Designing a minibinder against aspartate 1-decarboxylase

How can a small helical protein hold on to a surface that mixes greasy side chains with hydroxyls and charges of both signs? Covering nonpolar groups is generally favorable, but polar groups stripped of water need new partners. That is the problem at this site, made mostly of strands and loops, on aspartate 1-decarboxylase from Planctomycetota.

Target sequence: MVSEDLPTLYPMLREVLHSKIHRATVTAALPEYVGSITIDEDWLRMVGMRVSDKVAVANCRNGARFETYVFRGEPGSKKIEVNGAAAHLVEPGDKVIIMHYALMSDDEYAGHEPKVLVMSEKGGVKETLSYKPGPAPMKTAAKKSGGKRAAATTPKKKAK

Starting binder, 77 residues: MSTRQIVNRVRRILYDLDDILGEAWRRKAEAESEEVAKLYNEAADSVIEAARPVFDILKQFEAILRELEAMGGSDAD

A model of the two together, with the target as the first chain:
């Protein structure tokens, strides 16, 4: 493998996926309200999104893309409400992908496991995914000791 | 106060409003009567209404902060 001389003098932050809610069903579009997306609190807690986090939203029906801020919806309400000017980009019943990006250093990113909530067609939670880094690439025989403590110590993941 | 400090302060206000909202919903769910539950629901709606313009303030100061950083100095107001 060819090594490159990379600038290493200053830590760089990468904007990477922190968490995602995949194919959530829009329950209301409210153009008269201040720009935000109201999301059921239970779902926010499952993926670690917080009020005022900026999220990117993609509409699966029409391909529209916009950014907005998270607002908390009543727990158990199943609300996905798009407020403000972005409300013109969705209709109730539309499926949207809600993506939260965060700034991470290389070290933080290497250990990061995005949480993804996959929604059912009926608007409930179908499954929760947590991406885990794969095992370190296998090294050629010259150096065997560099392995990470990957897979053998992975805690049992809770299915939901 | 720096512009970044102002942004952080607005986020803190949103977190406080969000805490109050959560409490109102918890009390609505635990209410002993429908009348009390309705009052907590109305209180939650009021918190939502109060929070909406605070989001607008946050967007405004975040835009200001980005403009100042593009000019090479985030400490100046």
């Amino acid at each position: 493998m060819v090594s490159e001389d990379l600038p290493t003098l200053y830590p760089m932050l990468r904007e990477v996926l922190h968490s995602k809610i995949h194919r959530a069903t829009v329950t209301a579009a409210l153009p008269e309200y201040v720009g935000s997306i109201t999301i059921d609190e239970d779902w926010l807690r499952m993926v670690g999104m917080r009020v005022s986090d900026k999220v990117a939203v993609a509409n699966c029906r029409n391909g529209a893309r916009f950014e907005t801020y998270v607002f908390r919806g009543e727990p158990g309400s199943k609300k996905i409400e798009v407020n403000g000017a972005a409300a013109h980009l969705v209709e109730p019943g539309d499926k949207v992908i809600i993506m939260h990006y965060a700034l991470m250093s290389d070290d933080e990113y290497a250990g990061h496991e995005p949480k993804v909530l996959v929604m059912s067609e009926k608007g409930g939670v179908k499954e929760t995914l947590s991406y885990k880094p794969g095992p370190a690439p296998m090294k050629t025989a010259a150096k065997k000791s560099g392995g990470k403590r990957a897979a053998a110590t992975t805690p049992k993941k809770k299915a939901k | 106060m720096s512009t970044r400090q102002i942004v952080n302060r607005v986020r803190r206000i949103l977190y406080d409003l969000d805490d109050i909202l959560g409490e109102a919903w918890r009390r609505k769910a635990e209410a002993e009567s429908e009348e009390v539950a309705k009052l907590y629901n109305e209180a939650a709606d009021s918190v939502i209404e109060a929070a909406r313009p605070v989001f607008d303030i946050l967007k405004q100061f975040e835009a200001i902060l980005r403009e100042l950083e593009a000019m090479g100095g985030s400490d100046a107001d």

All structures and outcomes here come from computation, not from experiment. Each mutant is made from, and compared with, the best design so far, called the template.

1. Q: Binder Asp18, in the first helix, touches target Val51 and holds target Arg72 through packing, a salt bridge and a backbone hydrogen bond. What happens with asparagine in place of Asp18? A: Predicted affinity decreases, and no reliable bound arrangement emerges. Asparagine is similar in size but neutral, so the charge probably matters.

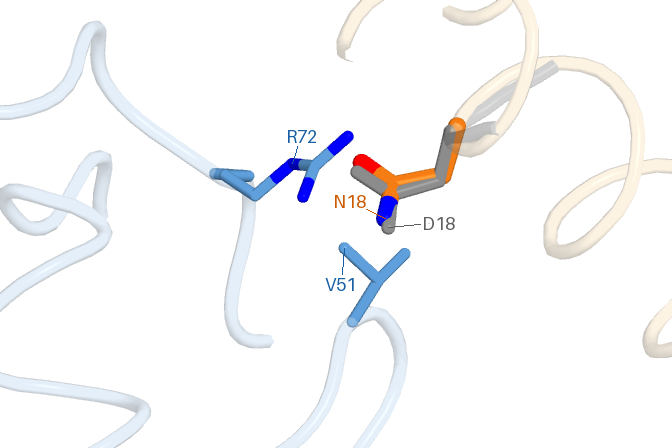
Asparagine (orange) in place of Asp18 (gray), overlaid on the template's pose, with target Val51 and Arg72 in blue. Only one of the repeated predictions is pictured each time, with dashes for its possible hydrogen bonds; the text follows the consensus of the predictions, so the two can differ.

2. Q: What about glutamate in place of Leu21, isoleucine in place of Leu58 and histidine in place of Glu62? The leucines graze target Arg72 and Ser52, respectively, while Glu62 contacts and hydrogen-bonds to target Tyr69. A: The combination is predicted to be harmful. Its placement is uncertain, and losing the Tyr69 bond is only one possible cause.

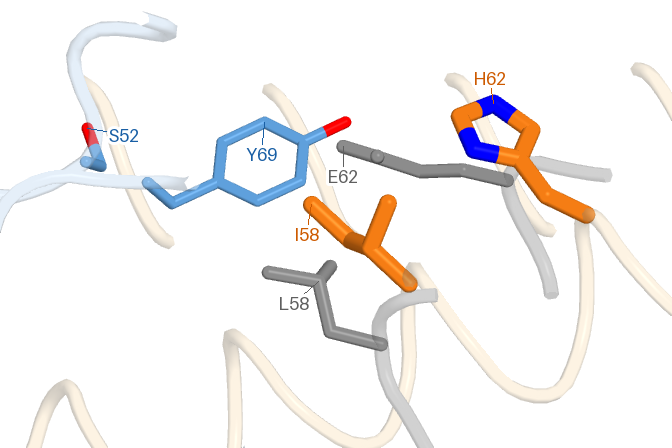
Histidine in place of Glu62 and isoleucine in place of Leu58, with target Ser52 and Tyr69.

3. Q: Binder Arg11 rests against target Ser52, hydrogen-bonding to its side chain and backbone, and Leu58 brushes the same serine. What follows from glutamate in place of Arg11 and alanine in place of Leu58? A: This mutant is expected to be a weaker binder. It has no dependable pose, perhaps because glutamate cannot donate arginine's hydrogen bonds or because alanine leaves a gap.

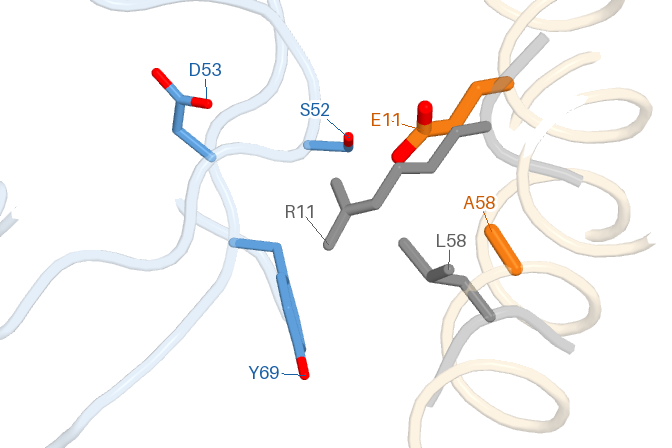
Glutamate in place of Arg11 and alanine in place of Leu58, with target Ser52, Asp53 and Tyr69.

4. Q: Binder Trp25 lies along target Arg72 through Pro75, and Arg52, in the second helix, meets target Tyr33 and Val34. How do tyrosine in place of Trp25 and phenylalanine in place of Arg52 fare? A: They are predicted to improve binding, and this mutant becomes the template. Tyr25 keeps target Arg72, Glu74 and Pro75, while Phe52 adds target Phe71 to the old contacts. Binder Leu21 and Lys28 also settle against target Arg72 and Glu74, respectively. Better nonpolar packing is a plausible reason, though neither mutation can be credited alone.

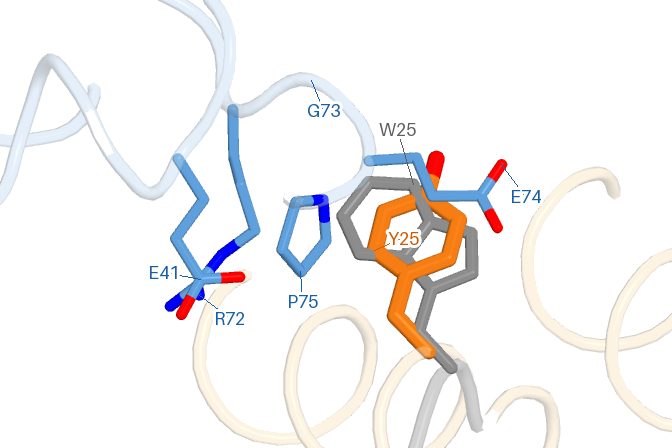
Tyrosine in place of Trp25, with target Glu41 and Arg72 through Pro75.

5. Q: Binder Tyr25 covers target Arg72, Glu74 and Pro75, while Lys59 touches target Tyr69 and hydrogen-bonds to the backbone of target Gly35. What of glutamate in place of Tyr25 and valine in place of Lys59? A: Predicted affinity decreases sharply. No clear pose remains, and losing either the ring or lysine's long reach could be responsible.

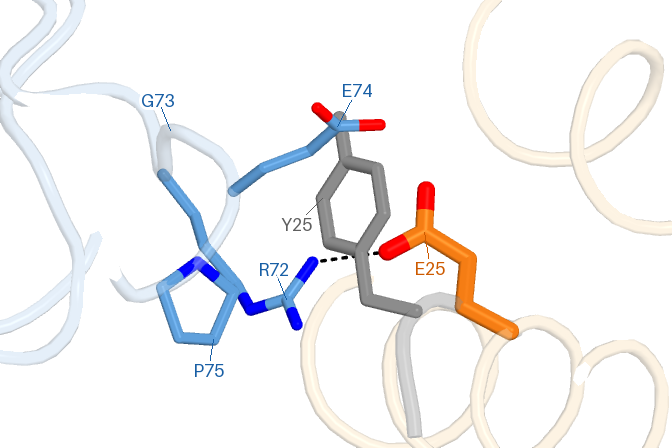
Glutamate in place of Tyr25, with target Arg72 through Pro75.

6. Q: Binder Asp18 still sits against target Val51 and pairs with target Arg72. What does tyrosine in place of Asp18 do? A: It is predicted to be very damaging. The binder cannot be placed reliably, probably because a bulky neutral ring removes the salt bridge and may crowd the site.

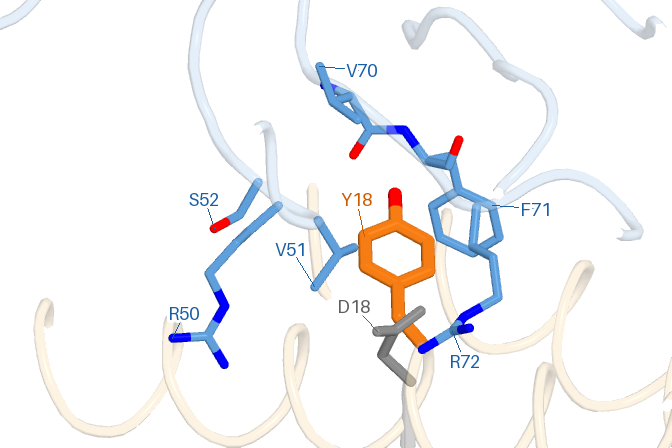
Tyrosine in place of Asp18, overlaid on the template's pose, with target Arg50 through Ser52 and Val70 through Arg72.

7. Q: And glutamate in place of Asp18, beside the same target Val51 and Arg72? A: This is expected to be a much weaker binder, with no trustworthy pose. Charge alone is apparently insufficient: an extra methylene may put the carboxylate out of position.

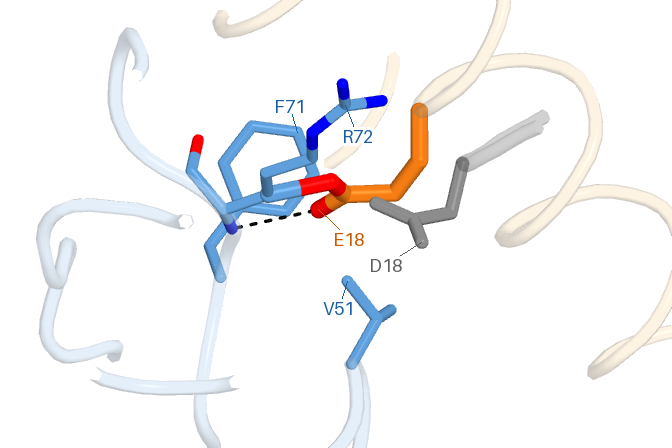
Glutamate in place of Asp18, with target Val51, Phe71 and Arg72.

8. Q: Binder Lys28 lies against target Glu74 and forms a salt bridge with it. How does leucine in place of Lys28 fare? A: The mutation is predicted to impair binding severely. The bound arrangement becomes uncertain, suggesting that nonpolar bulk cannot replace this charge pair.

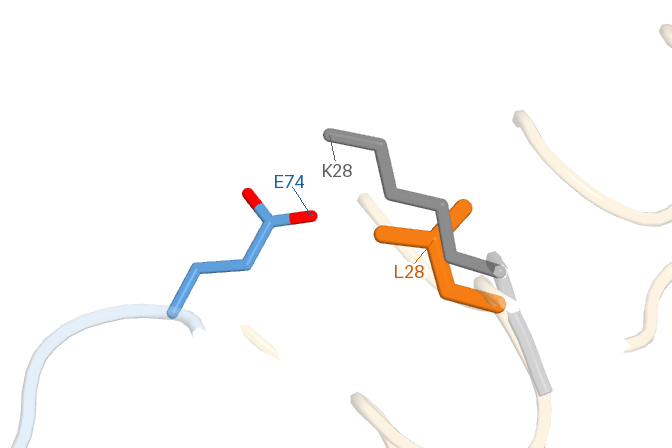
Leucine in place of Lys28, with target Glu74.

9. Q: Binder Tyr15 rests on target Arg50 and Val51, and Tyr25 on target Arg72, Glu74 and Pro75. What comes of methionine in place of Tyr15 and histidine in place of Tyr25? A: Together they are predicted to be very harmful. No convincing pose appears, and either tyrosine's broad face may be missed.

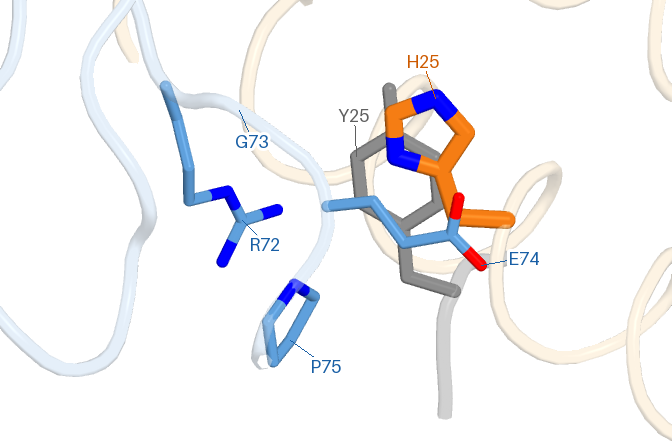
Histidine in place of Tyr25, with target Arg72 through Pro75.

10. Q: In this template, Arg11 hydrogen-bonds to target Ser52 and Asp56 skims target Val34. What about glutamate in place of Arg11 with glutamine in place of Asp56? A: Predicted affinity decreases greatly, and the pose is unresolved. The charge reversal shared with mutant 3 is a suspect, but it is not tested alone.

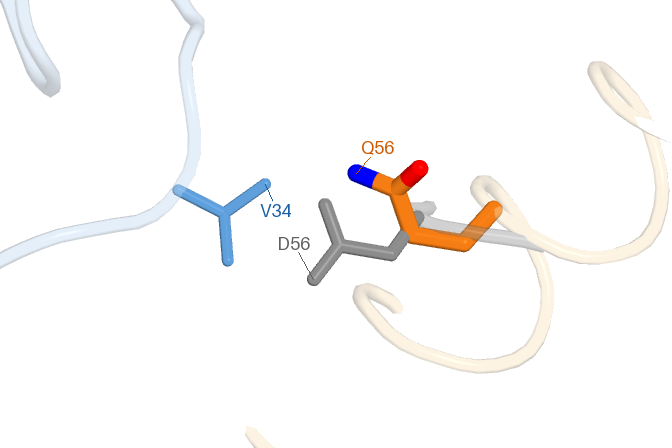
Glutamine in place of Asp56, with target Val34.

11. Q: Binder Tyr15 contacts target Arg50 and Val51, while Phe52 contacts target Tyr33, Val34 and Phe71. What follows from glutamate in place of Tyr15 and leucine in place of Phe52? A: A far weaker binder is expected. It lacks a reliable pose, plausibly because both helices give up aromatic packing.

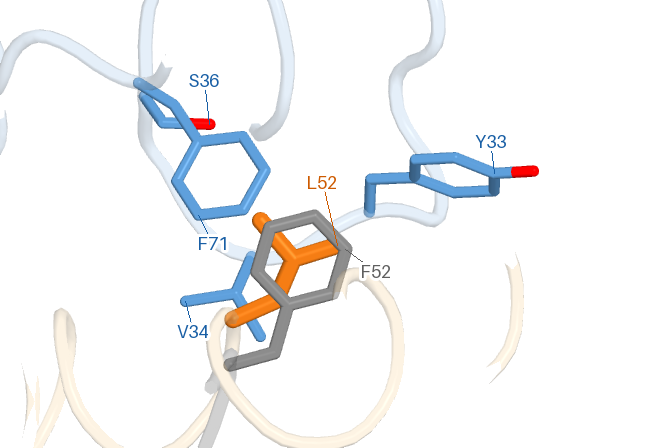
Leucine in place of Phe52, with target Tyr33, Val34, Ser36 and Phe71.

12. Q: Binder Leu14 lightly touches target Val51 and Ser52, next to Tyr15 on target Arg50 and Val51. How do methionine in place of Leu14 and glutamine in place of Tyr15 fare? A: They are predicted to impair binding. Met14 only grazes target Val51 and Phe71, and Gln15 hardly reaches target Arg50. Binder Arg11 loses its bond to target Ser52, and Asp18 its packing against target Arg72, suggesting a looser first helix.

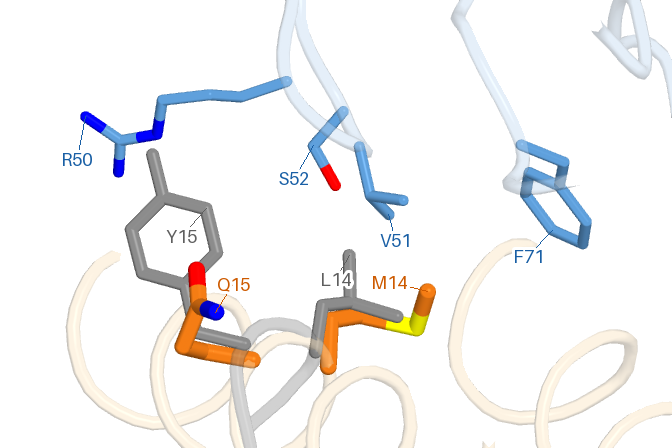
Methionine in place of Leu14 and glutamine in place of Tyr15, with target Arg50 through Ser52 and Phe71.

13. Q: Binder Asp18 pairs with target Arg72, Leu21 leans on that arginine, and Asp56 brushes target Val34. What of asparagine in place of Asp18, glutamate in place of Leu21 and glutamate in place of Asp56? A: The set is predicted to be highly damaging, leaving no clear pose. An acid at position 21 apparently cannot stand in for Asp18 here.

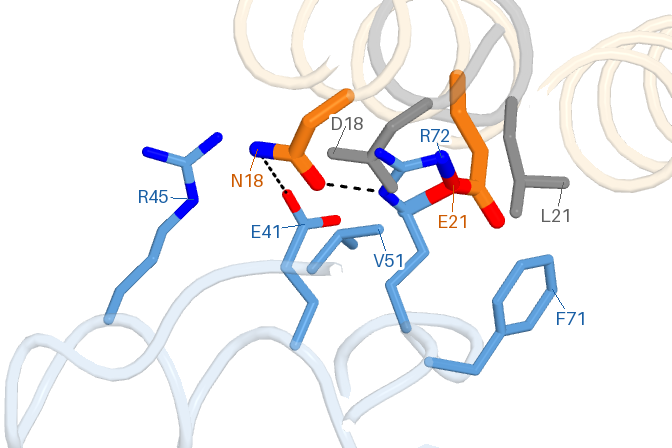
Asparagine in place of Asp18 and glutamate in place of Leu21, with target Glu41, Arg45, Val51, Phe71 and Arg72.

14. Q: Binder Tyr25 spans target Arg72, Glu74 and Pro75, and Ala51 abuts target Phe71. What happens with arginine in place of Tyr25 and serine in place of Ala51? A: Predicted affinity decreases steeply, and placement is uncertain. Arginine may be repelled by target Arg72, or serine may be too polar beside the phenyl ring.

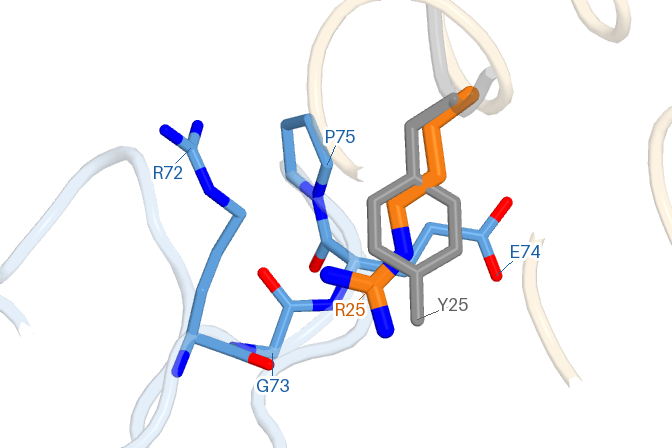
Arginine in place of Tyr25, overlaid on the template's pose, with target Arg72 through Pro75.

15. Q: Binder Phe55 nestles among target Ser52, Tyr69 and Phe71. What does histidine in place of Phe55 do? A: It is predicted to be advantageous and joins the template. His55 keeps those contacts and hydrogen-bonds to target Ser52, so a polar ring probably suits this partly polar spot. The pose shifts: binder Lys59 gains a hydrogen bond to that serine as Arg11 loses its own, and binder Phe52 trades target Tyr33 for Ser36.

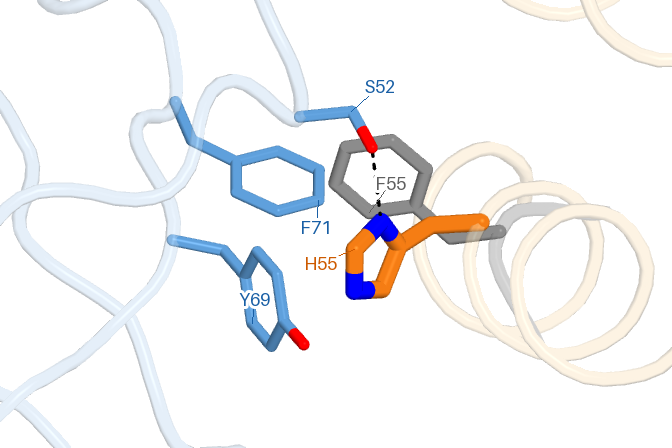
Histidine in place of Phe55, with the binders superimposed beside target Ser52, Tyr69 and Phe71.

16. Q: Binder Tyr25 still lies on target Arg72, Glu74 and Pro75. What about phenylalanine in place of Tyr25? A: This mutant is expected to be a much weaker binder. The ring keeps its neighbors and adds target Gly73, but the pose shifts and binder Phe52 loses target Ser36. The hydroxyl seems important, although the contacts do not show why.

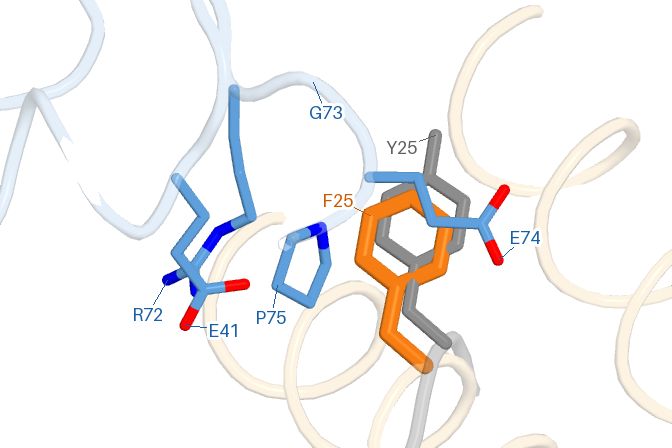
Phenylalanine in place of Tyr25, with target Glu41 and Arg72 through Pro75.

17. Q: Binder Gly22 grazes target Glu41 and Arg72, while Ile64 and Ser74 make no lasting target contact. What comes of alanine in place of Gly22, lysine in place of Ile64 and glutamate in place of Ser74? A: Predicted affinity increases, and all three mutations are kept. Ala22 presses against target Arg72, while binder Asp18 retains only its salt bridge to that residue. Binder Lys64 and Glu74 form no steady contacts. Alanine may add packing and stabilize the helix, but its share cannot be separated.

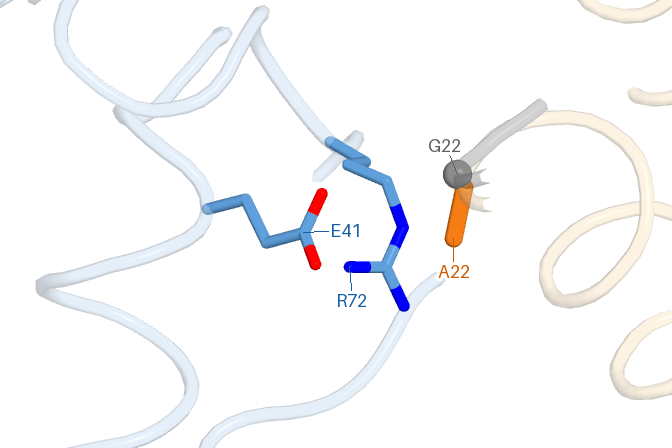
Alanine in place of Gly22, with target Glu41 and Arg72.

Mutant 17 is the best design overall and is expected to be a much stronger binder than the start. It carries the new residues Ala22, Tyr25, Phe52, His55, Lys64 and Glu74.

Final binder: MSTRQIVNRVRRILYDLDDILAEAYRRKAEAESEEVAKLYNEAADSVIEAAFPVHDILKQFEAKLRELEAMGGEDAD

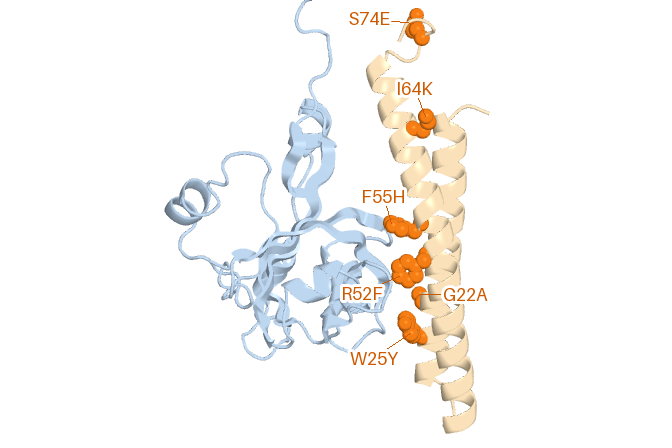
The final complex, with the target pale blue, the binder pale orange and side chains that differ from the start as orange spheres.

What, then, does this target want? On the binder's first helix, the predictions favor surrounding target Arg72 with a short acid, Asp18, and with packing from Leu21, Ala22 and Tyr25. Positively charged Lys28 pairs with target Glu74, aromatic Tyr15 covers target Arg50 and Val51, and nonpolar Leu14 joins it on that valine.

On the second helix, they favor aromatic Phe52 against target Val34, Ser36 and Phe71. A polar ring, His55, and a long donor, Lys59, both hydrogen-bond to target Ser52 while resting against target Tyr69.

The predictions argue most directly against neutralizing or lengthening binder Asp18, removing the hydroxyl of Tyr25, and making Lys28 nonpolar. Replacing Tyr15 or reversing the charge of Arg11 also looks unfavorable, though that evidence comes only from combined mutations.